A nanobody against a CdiI immunity protein domain

The target is a CdiI immunity protein domain-containing protein from Pelomonas sp. Root1217, possibly a single domain of it: MKPESSYLASLGELATLKSTIGGWYHQDAYLDFETDDDIWRSIVEGRDGDEMRRLTAQIVDLLLREDHEVLGLWNTHAHSHRLDDANEAREFFGAMLKFFKGAAK

The starting binder is a nanobody of 124 residues: EVQLVESGGGLVQPGGSLRLSCAASGRTFNVDFMGWYRQAPGKGRELVAGIFSLPRYIGYADSVKGRFTISRDNAKNTLYLQMNSLRPEDTAVYYCAFARIDLSDDTFRMYRYWGQGTLVTVSS

Backbone model:
């Protein structure tokens, strides 16, 4: 699930995070995986340590931003489902961040 | 309460250098993120450089790699940005940001602290 370098360049800021959401949260994501933890484990297994450090950093960067940017990133790049409000999006990215920090050990 | 105060901005010619400082005052604490954002006129705020604690990672915007260096002095609770080979497109208000992330229970919490900003103008 690693996108080509030309695609990543087209994403601009937060490209690693955007491509991760777009690649793993495709329209059939929950046919392939039962839970978000299963998806997140697949992301960890599909990336090397440098990519995971960059991804984790980009989640932190996103969470420092305004509500509409957090919600907008998910709703623009995820194809599995939309989220209804920014608090829901922040909780989602927060849980993802917690999972990635635990898995890095 | 933590207050962040930036300093070191100013007017500089292209190719010049500046060193920004961000001093934290008030209660000191360990943070999970320390970084510099910038905002040019008419644009959104972007991450320029950041130090992340767990895992240890230092990231730079592609536009500043090789020219800017972020560093910190934990004893002084101060964050620095050394800016070399400055270009007109680096003109912006630079903000420091600190964040503490609480992942100890089922609820996500992030405490965000922003400075007031310091203006950097790069002009011939």

The site is mostly helical. One stretch of the target runs from R53 to R65 and presents the nonpolar A57, V60, L63 and L64 beside the acidic D61. A second runs from R90 to K101 and includes G94, L97 and K98. The nanobody covers this surface with all three CDR loops and with framework residues such as Y37, L47 and W114. Numbering is sequential along each chain and follows no antibody scheme.

All structures and binding effects described here are computed, and none has been measured. Each variant carries one change in the binder and is compared with the parent, the best design up to that point.

D105T, in CDR3, is predicted to impair binding. The aspartate makes a backbone hydrogen bond with target K98, and threonine keeps it, so the contacts do not explain the loss. One possibility is that a negative charge is useful near this lysine even without a direct salt bridge.

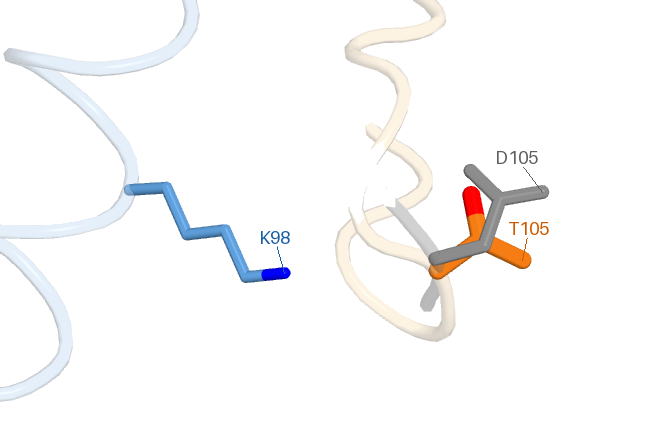
D105T beside target K98, with the old side chain in gray, the new one in orange and target residues in blue. The close-ups each come from a single predicted structure, whose polar contacts are dashed; the text counts only contacts that most of the models share.

Y57R, in CDR2, ranks far lower than the parent. The tyrosine lies against target R53, R54 and A57, and with arginine in its place the complex cannot be modelled reliably. An aromatic ring makes a good partner for arginine side chains, whereas another positive charge probably repels them.

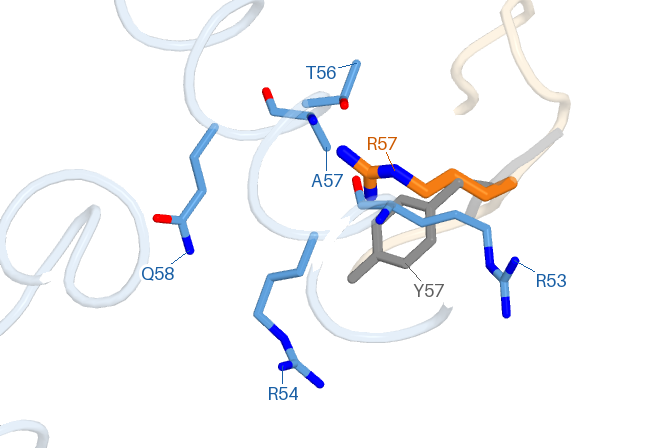
Y57R laid onto the parent's pose, with target R53, R54, T56, A57 and Q58.

F29S, in CDR1, is predicted to improve binding, and this variant becomes the parent. Neither phenylalanine nor serine touches the target consistently, but binder L54 in the neighboring CDR2 now reaches target K101. The benefit seems to be indirect, perhaps arising from a small rearrangement of the loops.

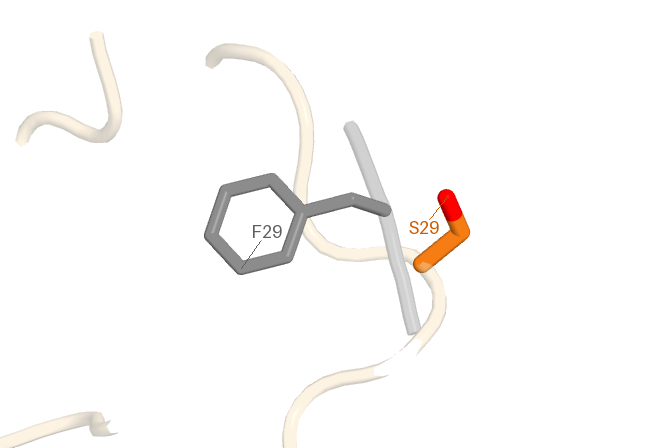
F29S, with no target residue near enough to be drawn.

With R56G in CDR2, the design ranks lower. The arginine only grazes target R53, and glycine makes no lasting contact, yet the whole binder shifts. Despite new contacts elsewhere, binder F33 leaves target V60, and binder Y37 loses its hydrogen bond to target D61 and its contact with L64. The flexibility of glycine may unsettle a loop that helps position the rest of the interface.

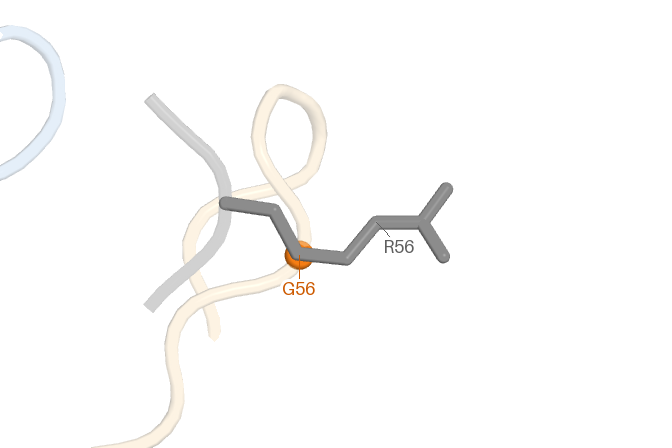
R56G, with the parent laid onto the new pose and no target residue near enough to be drawn.

P55S, also in CDR2, is predicted to impair binding severely. The proline rests against target R53 and T56, while the serine variant yields no trustworthy pose. Serine is small, polar and permissive of backbone motion, so it may supply too little nonpolar surface or too little support for the loop.

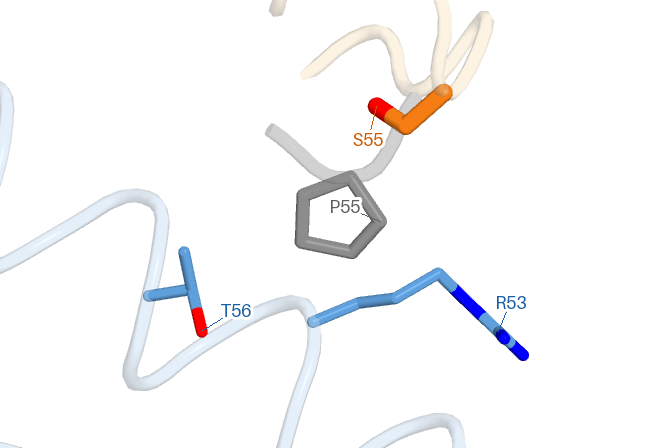
P55S laid onto the parent's pose, with target R53 and T56.

F33Y, in CDR1, ranks far lower. Both rings sit against target V60 and L64, and the difference elsewhere is that binder L54 trades its packing against target K101 for a backbone hydrogen bond. These contacts hardly account for so large a drop. A likely cost is the added hydroxyl, which needs room and a polar partner that a valine and a leucine cannot offer.

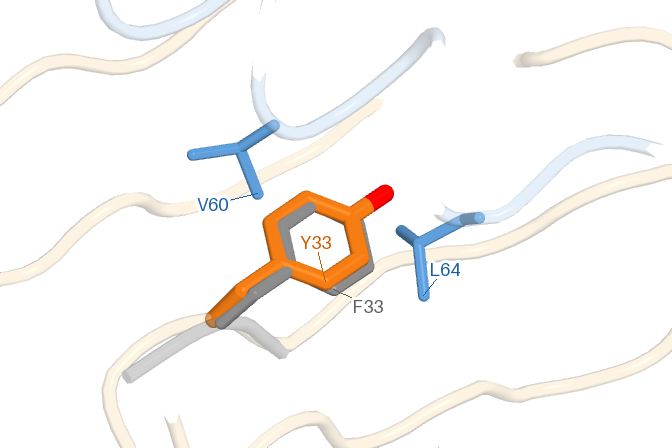
F33Y against target V60 and L64.

F33L is predicted to impair binding. Leucine still meets target V60 and L64, and binder L54 makes the same exchange at target K101. The penalty is milder than with tyrosine, which suggests that staying nonpolar helps but that leucine fills the space less well than a phenyl ring.

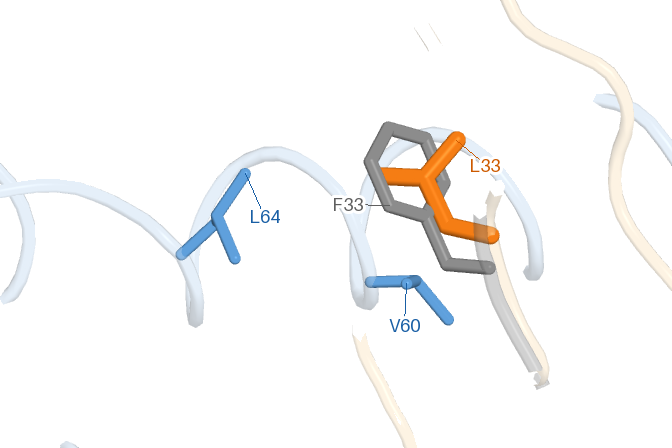
F33L against target V60 and L64.

L54I, in CDR2, ranks higher and is carried forward with F29S as the new parent. Isoleucine keeps the contact that leucine makes with target K101, and the adjacent binder P55 now also touches target A57. Both isomers suit the hydrocarbon stem of a lysine. Isoleucine branches closer to the backbone, which may seat the loop more snugly.

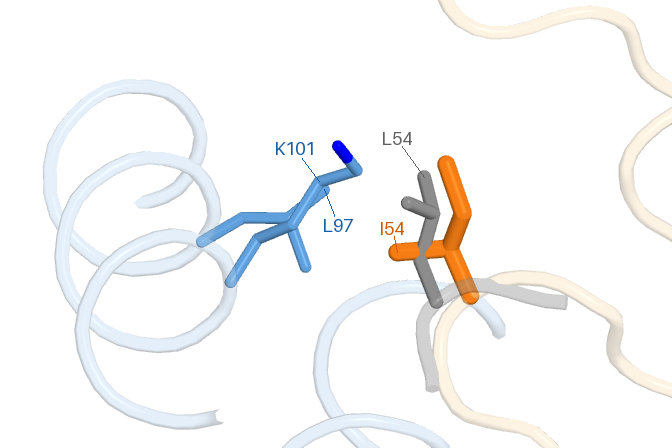
L54I near target L97 and K101.

F108Y, in CDR3, brings a large predicted impairment of binding. The phenylalanine lies over target L63 and G94, where the absence of a glycine side chain leaves room for a ring. Tyrosine stays by G94 but leaves L63 for target E91 and A95. The binder shifts, and its Y37 loses hold of target D61 and L64. The hydroxyl apparently does not fit the original niche, and accommodating it disturbs the framework contacts.

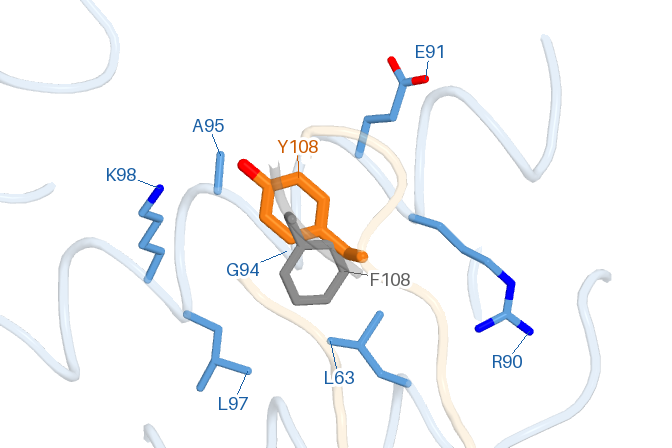
F108Y among target L63, R90, E91, G94, A95, L97 and K98.

L103Y, in CDR3, ranks below the parent. Like leucine, tyrosine lies along target K98 and K101, and it adds a hydrogen bond to K101, which also gains a backbone hydrogen bond with binder I54. However, binder P55 leaves target T56 and A57, and a backbone hydrogen bond between binder R45 and target R65 disappears. New bonds to an exposed lysine must compete with water, and they seem not to repay these losses.

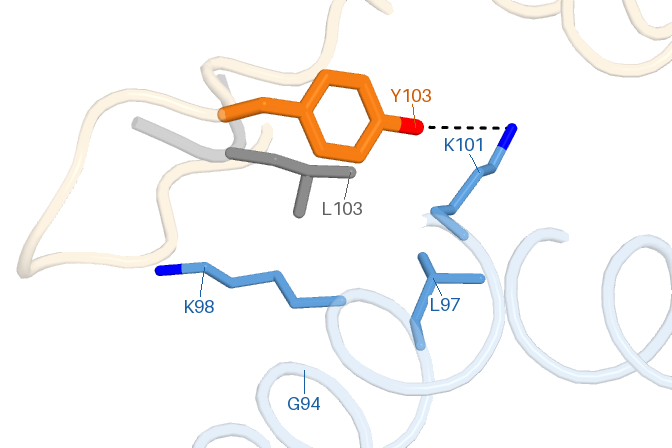
L103Y near target G94, L97, K98 and K101.

R112V, in CDR3, is predicted to impair binding greatly. The arginine touches target L64 and donates a hydrogen bond to the backbone of target R65, although it sits near the like charge of target R90. Valine removes that charge and keeps the L64 contact, but cannot make the hydrogen bond. The links from binder R45, P55 and M110 to target R65, A57 and V60, respectively, go as well. Anchoring the target's backbone appears to be worth more than relieving the repulsion.

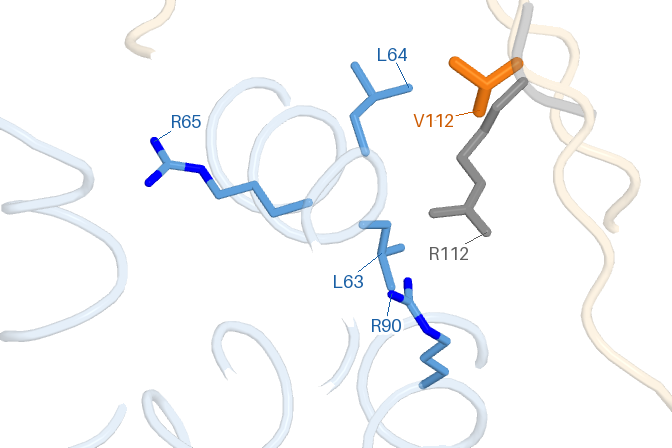
R112V near target L63, L64, R65 and R90.

The L103N variant ranks lower. Where leucine lies against target K98 and K101, asparagine only brushes K98. Binder I101 also loses target V60, and binder P55 loses target A57. Taken with the tyrosine result, this suggests that the position is best served by a medium-sized nonpolar group against the lysine stems.

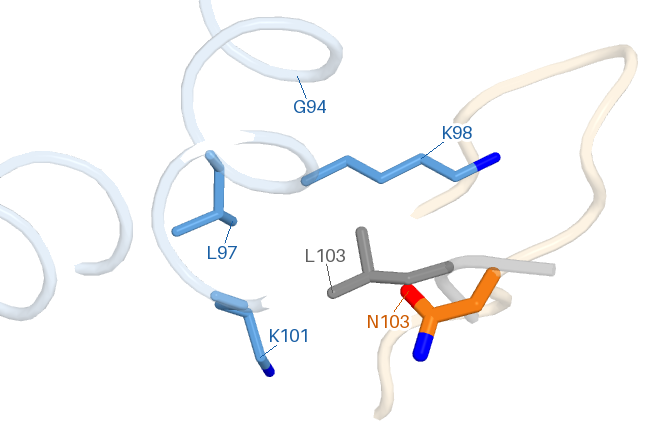
L103N near target G94, L97, K98 and K101.

F33L, now made in the parent that carries I54, is again predicted to impair binding. Leucine retains target V60 and L64, while binder P55 slips away from target A57. The secondary effects differ between the two backgrounds but the outcome is the same, which points to a preference for phenylalanine itself.

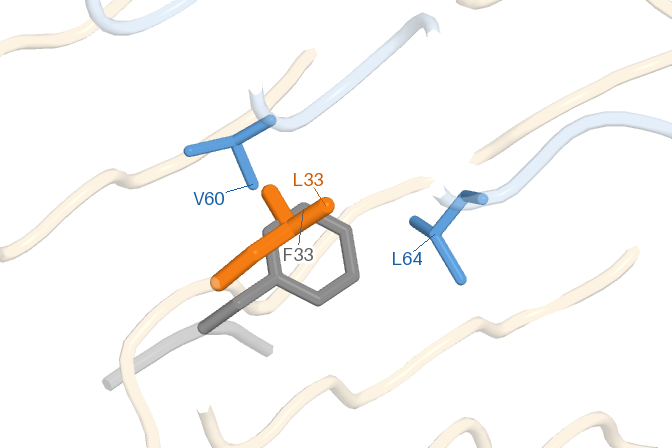
F33L in the I54 background, against target V60 and L64.

Y57R, repeated in this parent, also ranks far lower. The tyrosine's contacts with target R53, R54 and A57 once more give way to a complex with no dependable model. Whatever L54I adds to CDR2, it does not appear to compensate for replacing the ring with a positive charge beside two arginines.

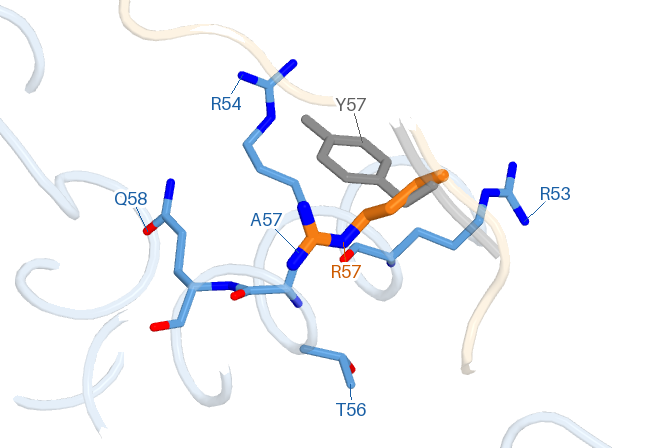
Y57R in the I54 background, laid onto the parent's pose, with target R53, R54, T56, A57 and Q58.

For F52I, in CDR2, binding is predicted to be much impaired. Phenylalanine spans target A57 and V60, but isoleucine reaches only V60. The binder moves, forming a salt bridge from its D32 to target K101 and a contact from its F108 to target E91, while its Y37 comes away from target D61 and L64. The broad ring probably helps hold the binder in register along the helix, and the new salt bridge does not rescue the altered pose.

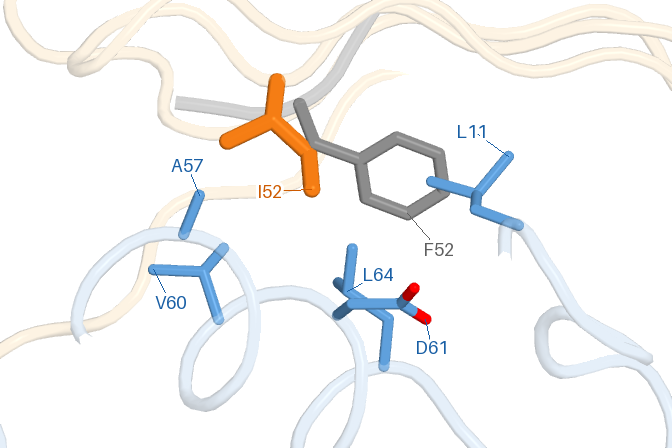
F52I, with the parent laid onto the new pose, near target L11, A57, V60, D61 and L64.

I101L, in CDR3, ranks lower. Isoleucine bridges the two helical stretches by touching target V60 and L97, whereas leucine keeps only L97. The contacts of binder R45 with target R65 and binder P55 with target A57 are also lost. Since the isomers are alike in size and polarity, the position of the branch is the likely cause.

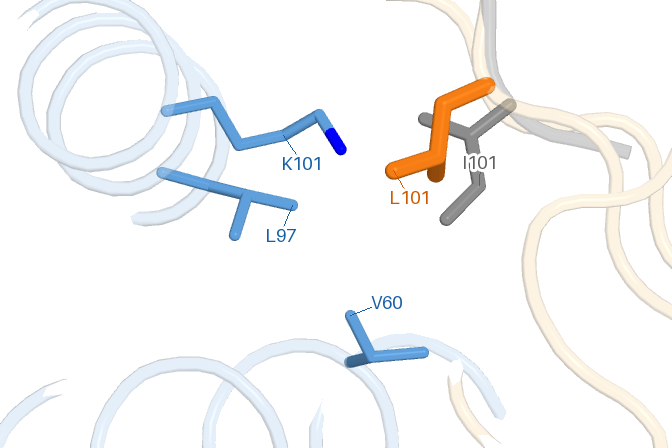
I101L near target V60, L97 and K101.

P55V is predicted to improve binding and joins F29S and L54I in the parent. Proline touches target R53, T56 and A57, and valine only T56, so the contacts do not explain the gain. Unlike serine, valine is nonpolar and its branch restricts the backbone. It may therefore preserve what proline provides while allowing a more comfortable loop shape.

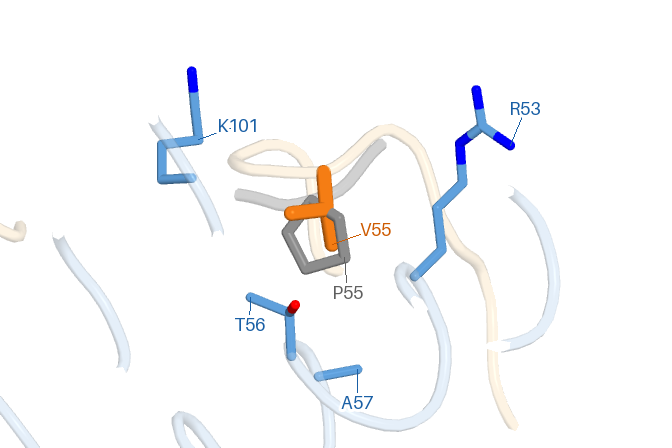
P55V near target R53, T56, A57 and K101.

R112W ranks far below this parent. Arginine here forms hydrogen bonds to the backbone of target L63 and R65, and tryptophan keeps only the packing against target L64. Binder F108 gains target A95 and K98, but binder F33 loses target V60, and binder Y37 no longer presses against target D61 and L64. As with valine, nonpolar contact seems a poor substitute for a long hydrogen-bond donor.

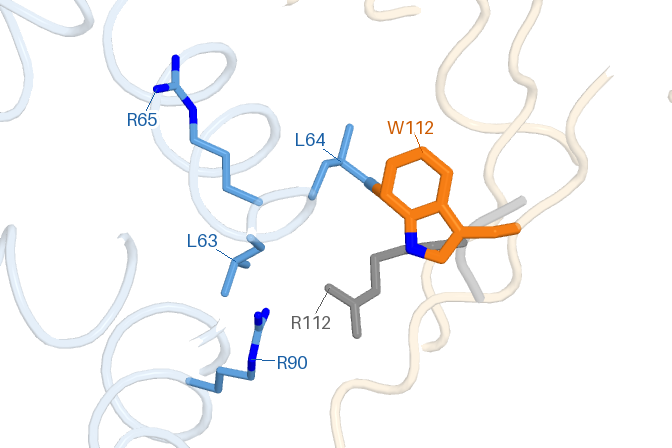
R112W near target L63, L64, R65 and R90.

The best design overall is F29S + L54I + P55V, which ranks far higher than the start and has a confidently predicted interface. Its sequence is: EVQLVESGGGLVQPGGSLRLSCAASGRTSNVDFMGWYRQAPGKGRELVAGIFSIVRYIGYADSVKGRFTISRDNAKNTLYLQMNSLRPEDTAVYYCAFARIDLSDDTFRMYRYWGQGTLVTVSS

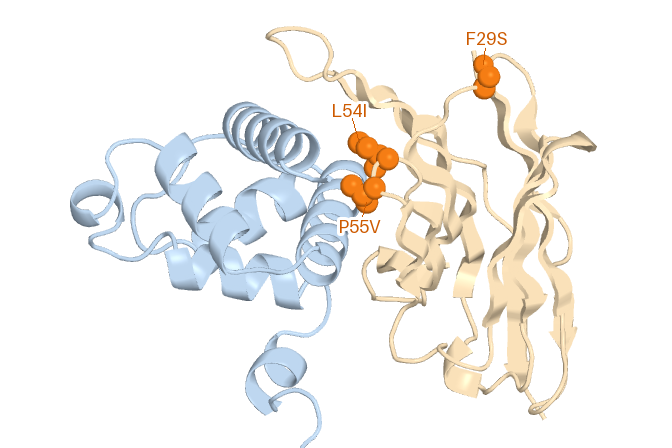
The final complex, with the target in pale blue, the binder in pale orange and the side chains that differ from the start as orange spheres.

Against this target, the predictions favor a closely fitted nonpolar center over target A57, V60, L63, L64, G94 and L97. On the binder, that means phenylalanine at 33, 52 and 108 and isoleucine at 101, with M110 and W114 alongside. Around this center they favor binder Y57 against the target's R53 and R54, L103 along the stems of its K98 and K101, and D105 near its K98. Binder R112 supplies hydrogen bonds to the target's backbone, and binder Y37 supplies one to target D61, although Y37 itself is never varied. The predicted gains lie at the margin, with serine at binder position 29 and the branched, nonpolar isoleucine and valine at 54 and 55.

The predictions disfavor hydroxyls on the rings at binder positions 33 and 108, smaller aliphatic groups at 33 and 52, arginine at 57, serine at 55, glycine at 56 and nonpolar replacements at 112. They also caution against judging a change by a new hydrogen bond or salt bridge alone, since such bonds accompany lower rankings here when existing packing is lost.